The target is a DUF488 family protein from a Solirubrobacterales bacterium, possibly a single domain of it: MDRIKTKRIYEEASPDDGLRVLVDRLWPRGVKKDRIDQWAKELAPSTELREEFHAHDFDFDEFRARYRVELEGKEDAMRALAAETDGTITLLYGLKDEKHNHAVILAGAMRDLAG

The starting binder is a nanobody (VHH): QVQLVESGGGSVQAGGSLRLSCAASGNTSTVLLMGWFRQAPGKEREGVAALRLVRGDTYYADSVKGRFTVSLDNAKNTVYLQMNSLKPEDTALYYCAAAGGGGKAYALDPSFYEYWGQGTQVTVSA

Computed backbone of the complex, before any changes:
């Protein structure tokens, strides 16, 4: 289950990244498509949730709880992504905060689904 | 915005061939997947063939495998569908579509495609 990693899109790509999957809803600035194998924007937080978080309506723990609720309706999409390869999947994100971001939450949800 | 323009449709007799083209223009920098879909009267739109633009992977509906080939001309931003051994059952309005996302699970699923052409008619007579 440690085959699901997270990495900021602006960090250097490595062959060890395996399948490189962008999980932002909006395309990050300055990124060319050859940096990304797949864009799984359907797994990104909704526009509404992102806007509420940026307006300082709630903290990261509340963001995690609400994003996990959104992901409950997306089990088939998470299983489909996990099935794209038997190797490593690296979830790519644009946000600078490497510990508190949606890709870390998604990786956890995908690991929980695999059991 | 991405604009898609299909061409190459027409009428042929069963066993014949047609080549469809789809020229993409606009902001294609985030398009990673392009596909061909078809819709016969009274039926739902169904996936025919698709191609990942960076990885080059191709996907086909079972009903067209071995007869249809999807390919890409990067220099012209154009995706082709070569249709050989055509059958009357292939008669439909054919659409080109494009998406930023999607892997093999979504390649032939029209609900994951964001941009659509207006369609080109293919008619195969017995």
């Amino acid at each position: 289950m440690d085959r699901i990693k997270t990495k900021r899109i602006y960090e250097e790509a490595s062959p060890d990244d395996g399948l490189r999957v962008l999980v932002d809803r909006l395309w990050p600035r300055g990124v060319k498509k050859d940096r990304i194998d797949q864009w799984a924007k359907e797994l990104a937080p909704s526009t509404e949730l992102r806007e509420e978080f940026h307006a300082h309506d709630f903290d990261f723990d509340e963001f995690r709880a609400r994003y996990r609720v959104e992901l409950e309706g997306k089990e088939d999409a998470m299983r489909a992504l996990a099935a794209e390869t038997d190797g490593t999947i690296t979830l790519l994100y644009g946000l600078k905060d490497e510990k508190h971001n949606h890709a870390v939450i998604l990786a956890g949800a995908m690991r929980d689904l695999a059991g | 915005q991405v604009q898609l323009v299909e061409s190459g449709g027409g009428s042929v007799q069963a066993g014949g061939s047609l080549r469809l083209s789809c020229a993409a223009s606009g902001n294609t920098s985030t398009v990673l997947l392009m596909g061909w879909f078809r819709q016969a009267p009274g039926k739902e739109r169904e996936g025919v063939a698709a191609l990942r633009l960076v990885r080059g992977d191709t996907y086909y509906a079972d009903s067209v495998k071995g007869r249809f080939t999807v390919s890409l001309d990067n220099a012209k931003n154009t995706v082709y569908l070569q249709m050989n051994s055509l059958k009357p059952e292939d008669t439909a309005l054919y659409y080109c579509a494009a998406a930023g996302g999607g892997g093999k699970a979504y390649a032939l699923d029209p609900s994951f495609y964001e941009y659509w052409g207006q369609g080109t008619q293919v008619t195969v007579s017995a």

The site comprises the target's loop residues Trp27 and Asp37 to Trp39, the helical residues Lys33, Asp34, Lys41, Glu42, Ala80 and Glu84, and Leu19 on a strand. The nanobody, numbered sequentially along its chain, meets this surface with all three CDR loops. Each candidate is made from, and compared with, the best design so far, called the working design. All structures and binding effects are computational estimates that experiments would have to confirm.

The first candidate carries glutamine in place of Gly103, a CDR3 residue that only grazes the target's Gln38 and Glu84. The substitution is predicted to be strongly deleterious, and the complex can no longer be modelled reliably. The loop may need glycine's flexibility here, or may lack room for a long side chain.

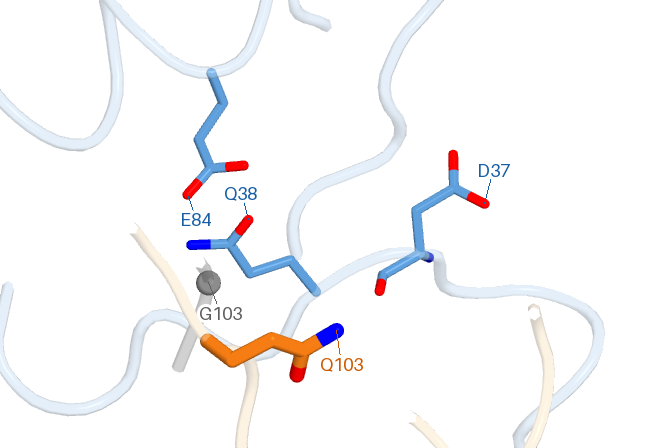
Glutamine (orange) in place of Gly103 (gray), laid onto the earlier design's pose, with the target's Asp37, Gln38 and Glu84 in blue. Only one of the repeated predictions is pictured each time, with dashes for its possible hydrogen bonds; some don't hold up in repeat predictions, and the text doesn't count them.

Also in CDR3, phenylalanine is tried in place of Gly100, which lightly brushes the target's Trp39. This is predicted to be deleterious. No dependable binding geometry emerges, and although aromatic rings often pair well, a benzyl group may be too large for this position.

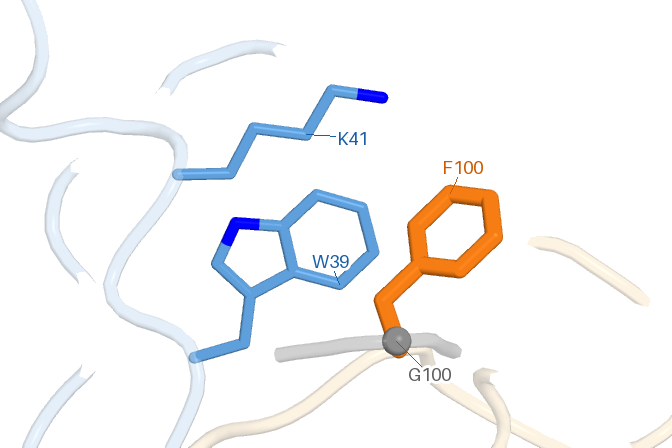
Phenylalanine in place of Gly100, with the target's Trp39 and Lys41.

In CDR1, Ser29 makes marginal contact with the target's Trp27 and Lys33. Tyrosine in its place is predicted to be neutral, so serine stays. The new ring does rest against Trp27, but the added contact apparently offers no net advantage.

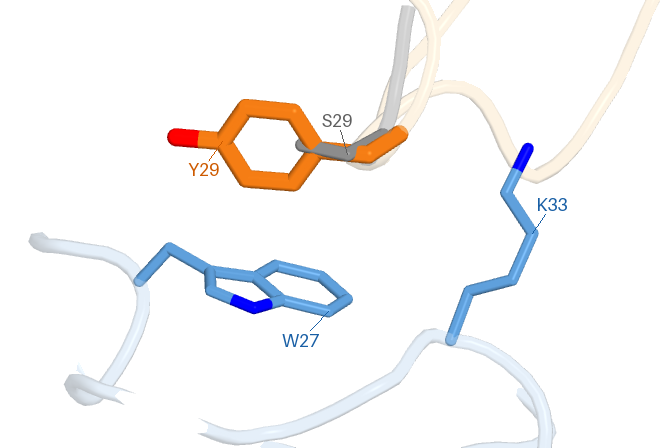
Tyrosine in place of Ser29, with the target's Trp27 and Lys33.

The neighbouring candidate has serine in place of Thr28, whose backbone forms a hydrogen bond with the target's Lys33. The effect is again predicted to be neutral, and threonine is kept. Serine makes the same main-chain bond, suggesting that threonine's extra methyl group matters little.

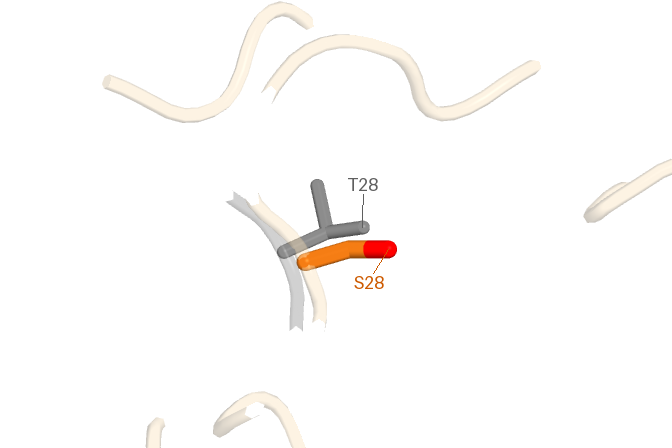
Serine in place of Thr28, with no target residue close enough to be drawn.

The binder's Val31 also hydrogen-bonds to the target's Lys33 through its backbone. Leucine in place of this valine is predicted to be deleterious, and the nanobody's placement becomes uncertain. A main-chain bond can still depend on the side chain, and the shorter, β-branched valine may hold CDR1 in a shape that leucine does not support.

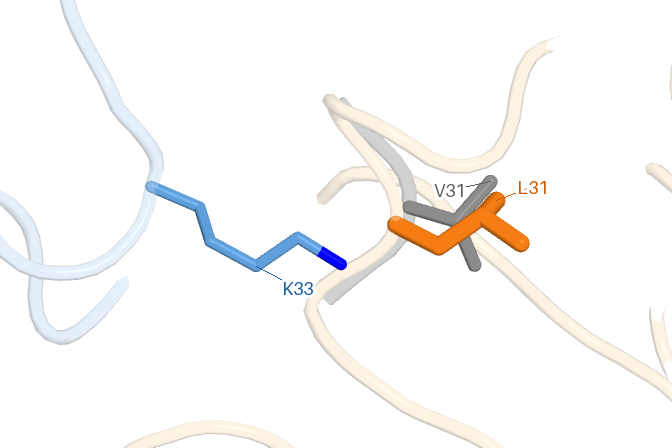
Leucine in place of Val31, with the target's Lys33.

Another candidate puts threonine in place of Gly100, at the fringe of the target's Trp39. The substitution is predicted to be beneficial and enters the working design. Threonine lies against Trp39 and forms a hydrogen bond with the target's Lys41, while in CDR2 the binder's Arg52 gains a hydrogen bond to the backbone of the target's Asp37. Threonine probably succeeds where phenylalanine does not because it is compact, offering a methyl group to the indole ring and a hydroxyl to the lysine.

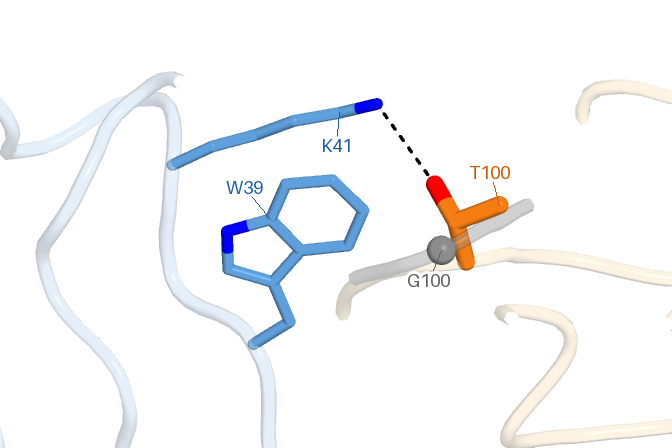
Threonine in place of Gly100, with the target's Trp39 and Lys41.

With Thr100 present, glycine is tried in place of Lys104, a CDR3 residue whose backbone hydrogen-bonds to the target's Glu84. The change is predicted to be strongly deleterious, leaving no trustworthy model of the complex. Glycine retains the necessary main-chain atoms, so the contact does not explain the result. In this particular sequence, lengthening an existing run of glycines may make the loop too mobile.

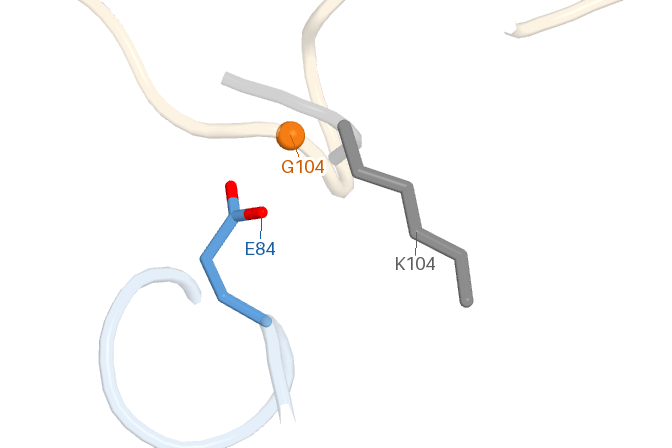
Glycine in place of Lys104, with the target's Glu84.

The binder's Gly101 has only a glancing contact with the target's Trp39. Isoleucine in its place is predicted to be neutral and is not adopted. The new side chain settles against the target's Lys41, so there appears to be room for it, though little to gain from filling that room.

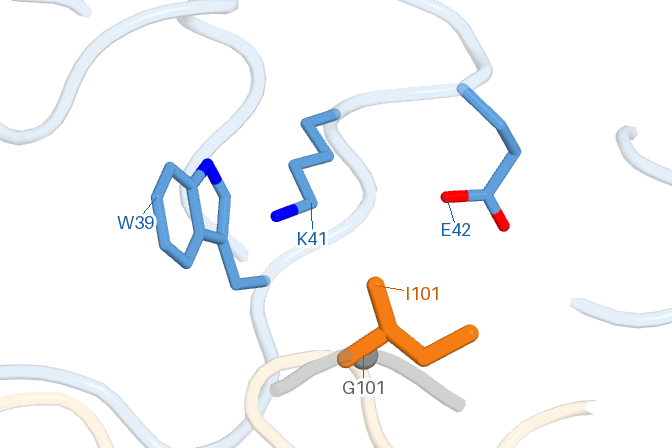
Isoleucine in place of Gly101, with the target's Trp39, Lys41 and Glu42.

Further along CDR3, histidine is introduced in place of Tyr106, which in the working design only skims the target's Ala77 and Ala80. This substitution is predicted to be beneficial and is carried forward. Histidine makes just a faint contact with the target's Glu42, and the binder's Arg52 loses its bond to the backbone of Asp37. A smaller, polar ring may suit the acidic surroundings, but the contacts do not clearly account for the gain.

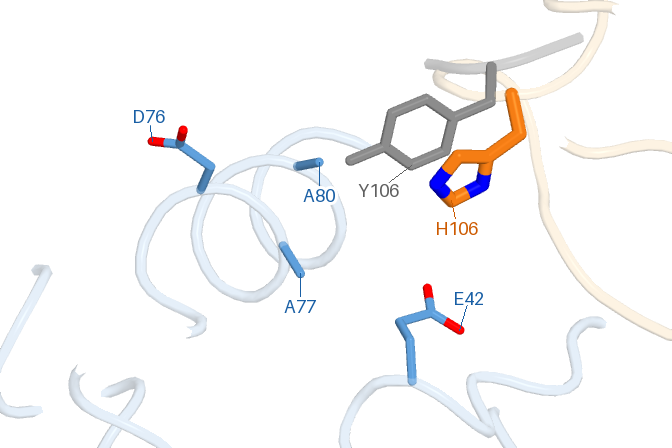
Histidine in place of Tyr106, with the target's Glu42, Asp76, Ala77 and Ala80.

In CDR1, Leu32 nestles among the target's Lys33, Gln38 and Trp39. Tyrosine in place of this leucine is predicted to be strongly deleterious, with no well-defined bound arrangement. The likely reason is that a long, rigid ring with a polar tip cannot fit a space that accommodates leucine's branched hydrocarbon.

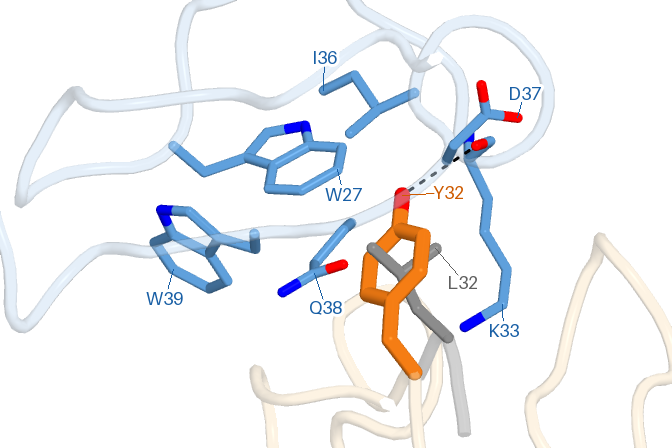
Tyrosine in place of Leu32, with the target's Trp27, Lys33 and Ile36 to Trp39.

The following candidate has phenylalanine in place of Leu108, a CDR3 residue with no persistent contact to the target. It is predicted to be beneficial, and Phe108 joins Thr100 and His106 in the working design. Phenylalanine has no lasting contact with the target either, but the binder's Thr30 now rests against the target's Trp39. The effect is presumably indirect, perhaps through firmer packing within the nanobody that adjusts how its loops are presented.

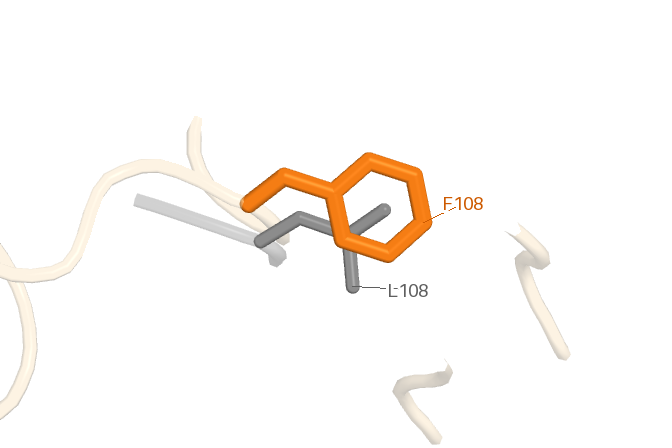
Phenylalanine in place of Leu108, with no target residue close enough to be drawn.

Glycine in place of Lys104 is now tried in this updated sequence, where the lysine's backbone still bonds to the target's Glu84. This time the substitution is predicted to be neutral, and lysine is retained. Glycine preserves the hydrogen bond, so the lysine side chain appears dispensable here. His106, Phe108 or both may steady the loop enough to tolerate a change that was previously damaging, a reminder that a result in one background need not transfer to another.

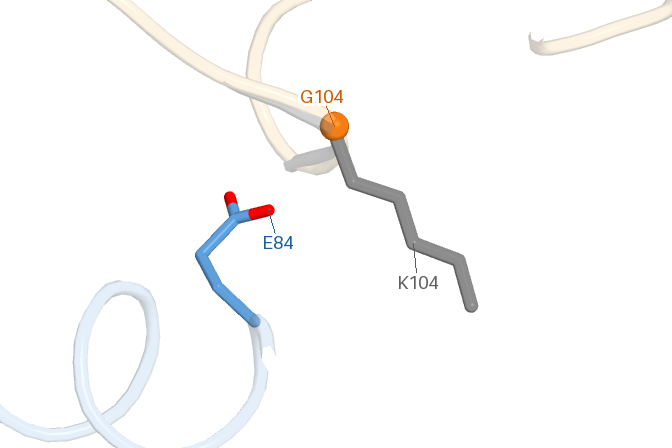
Glycine in place of Lys104 in the design containing His106 and Phe108, with the target's Glu84.

Valine in place of Lys104 alters the same point of main-chain contact with the target's Glu84. The outcome is predicted to be deleterious, and lysine again stays. The bond to Glu84 survives, and the binder's Gly101 gains a backbone-to-backbone hydrogen bond with the target's Trp39, but the binder's Arg52 loses one it had been making to the target's Gln38. Since glycine is tolerated in this background, valine's β-branching is a likelier cause than the lost charge, perhaps because it bends the loop differently.

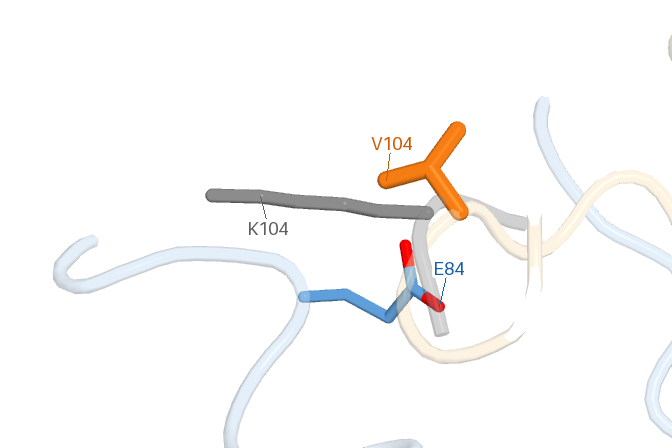
Valine in place of Lys104, with the target's Glu84.

Returning to CDR1, a candidate places serine in place of Leu32, the residue lodged against the target's Lys33, Gln38 and Trp39. This is predicted to be strongly deleterious, and the docking of the nanobody cannot be established with confidence. Serine probably leaves the space underfilled and gives up its nonpolar contact. Together with the tyrosine result, this suggests a need for a hydrophobic side chain of about leucine's size.

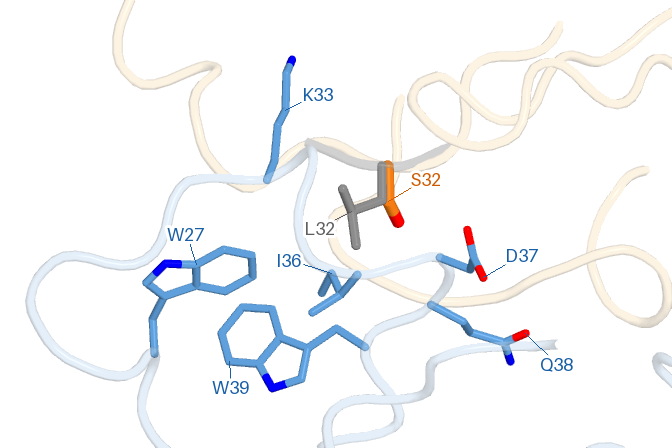
Serine in place of Leu32, with the target's Trp27, Lys33 and Ile36 to Trp39.

The binder's Thr100 lies against the target's Trp39 and hydrogen-bonds to its Lys41. Valine in place of Thr100, which exchanges a hydroxyl for a methyl group at nearly constant shape, is predicted to be deleterious. Valine keeps the Trp39 contact but cannot make the hydrogen bond. The binder's Glu114 also loses its salt bridge to Lys41, and its Thr30 loses contact with Trp39. The hydroxyl therefore seems important, possibly because it holds Lys41 where Glu114 can reach it.

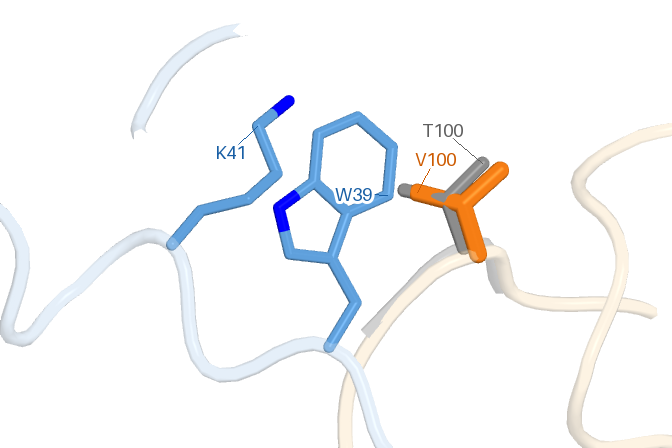
Valine in place of Thr100, with the target's Trp39 and Lys41.

The best design overall carries threonine in place of Gly100, histidine in place of Tyr106 and phenylalanine in place of Leu108. Its interface is modelled with confidence, and it is predicted to be a large improvement on the starting nanobody.

Its sequence is: QVQLVESGGGSVQAGGSLRLSCAASGNTSTVLLMGWFRQAPGKEREGVAALRLVRGDTYYADSVKGRFTVSLDNAKNTVYLQMNSLKPEDTALYYCAAATGGGKAHAFDPSFYEYWGQGTQVTVSA

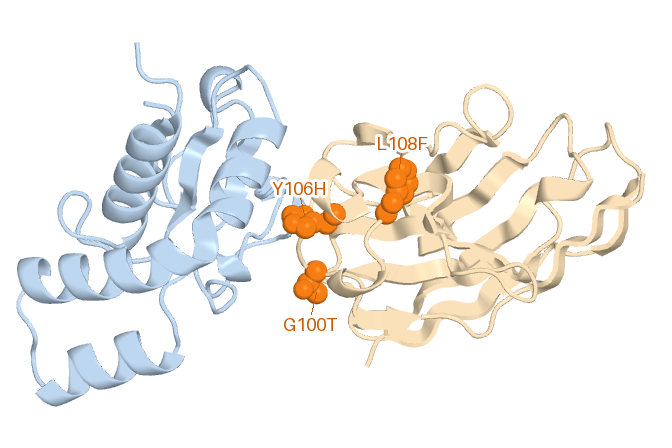
The whole final complex, with the target in pale blue, the binder in pale orange and the side chains that differ from the start as orange spheres.

For this target, the predictions favor a binder that surrounds the target's Trp39 with modestly sized side chains: a threonine at binder position 30, a leucine at 32, and at 100 a compact residue whose hydroxyl can reach the target's Lys41, which also pairs with the binder's Glu114. Main-chain hydrogen bonds secure either side, from the binder's Thr28 and Val31 to the target's Lys33 and from its Lys104 and Ala105 to the target's Glu84. In CDR2, which is never varied, Arg52 and Arg55 form salt bridges with the target's Glu84 and Asp37 respectively, and Val54 covers its Lys33 and Asp34. Histidine at binder position 106 and phenylalanine at 108 are favored despite little or no direct contact.

The substitutions to avoid in the binder are those that depart from leucine's size and nonpolar character at 32, put an aromatic ring or a hydroxyl-free valine at 100, or introduce leucine at 31, glutamine at 103 or valine at 104. Glycine at 104 is tolerated in only one of the backgrounds tried, and the larger side chains tested at 29 and 101 add contact without any predicted gain in binding.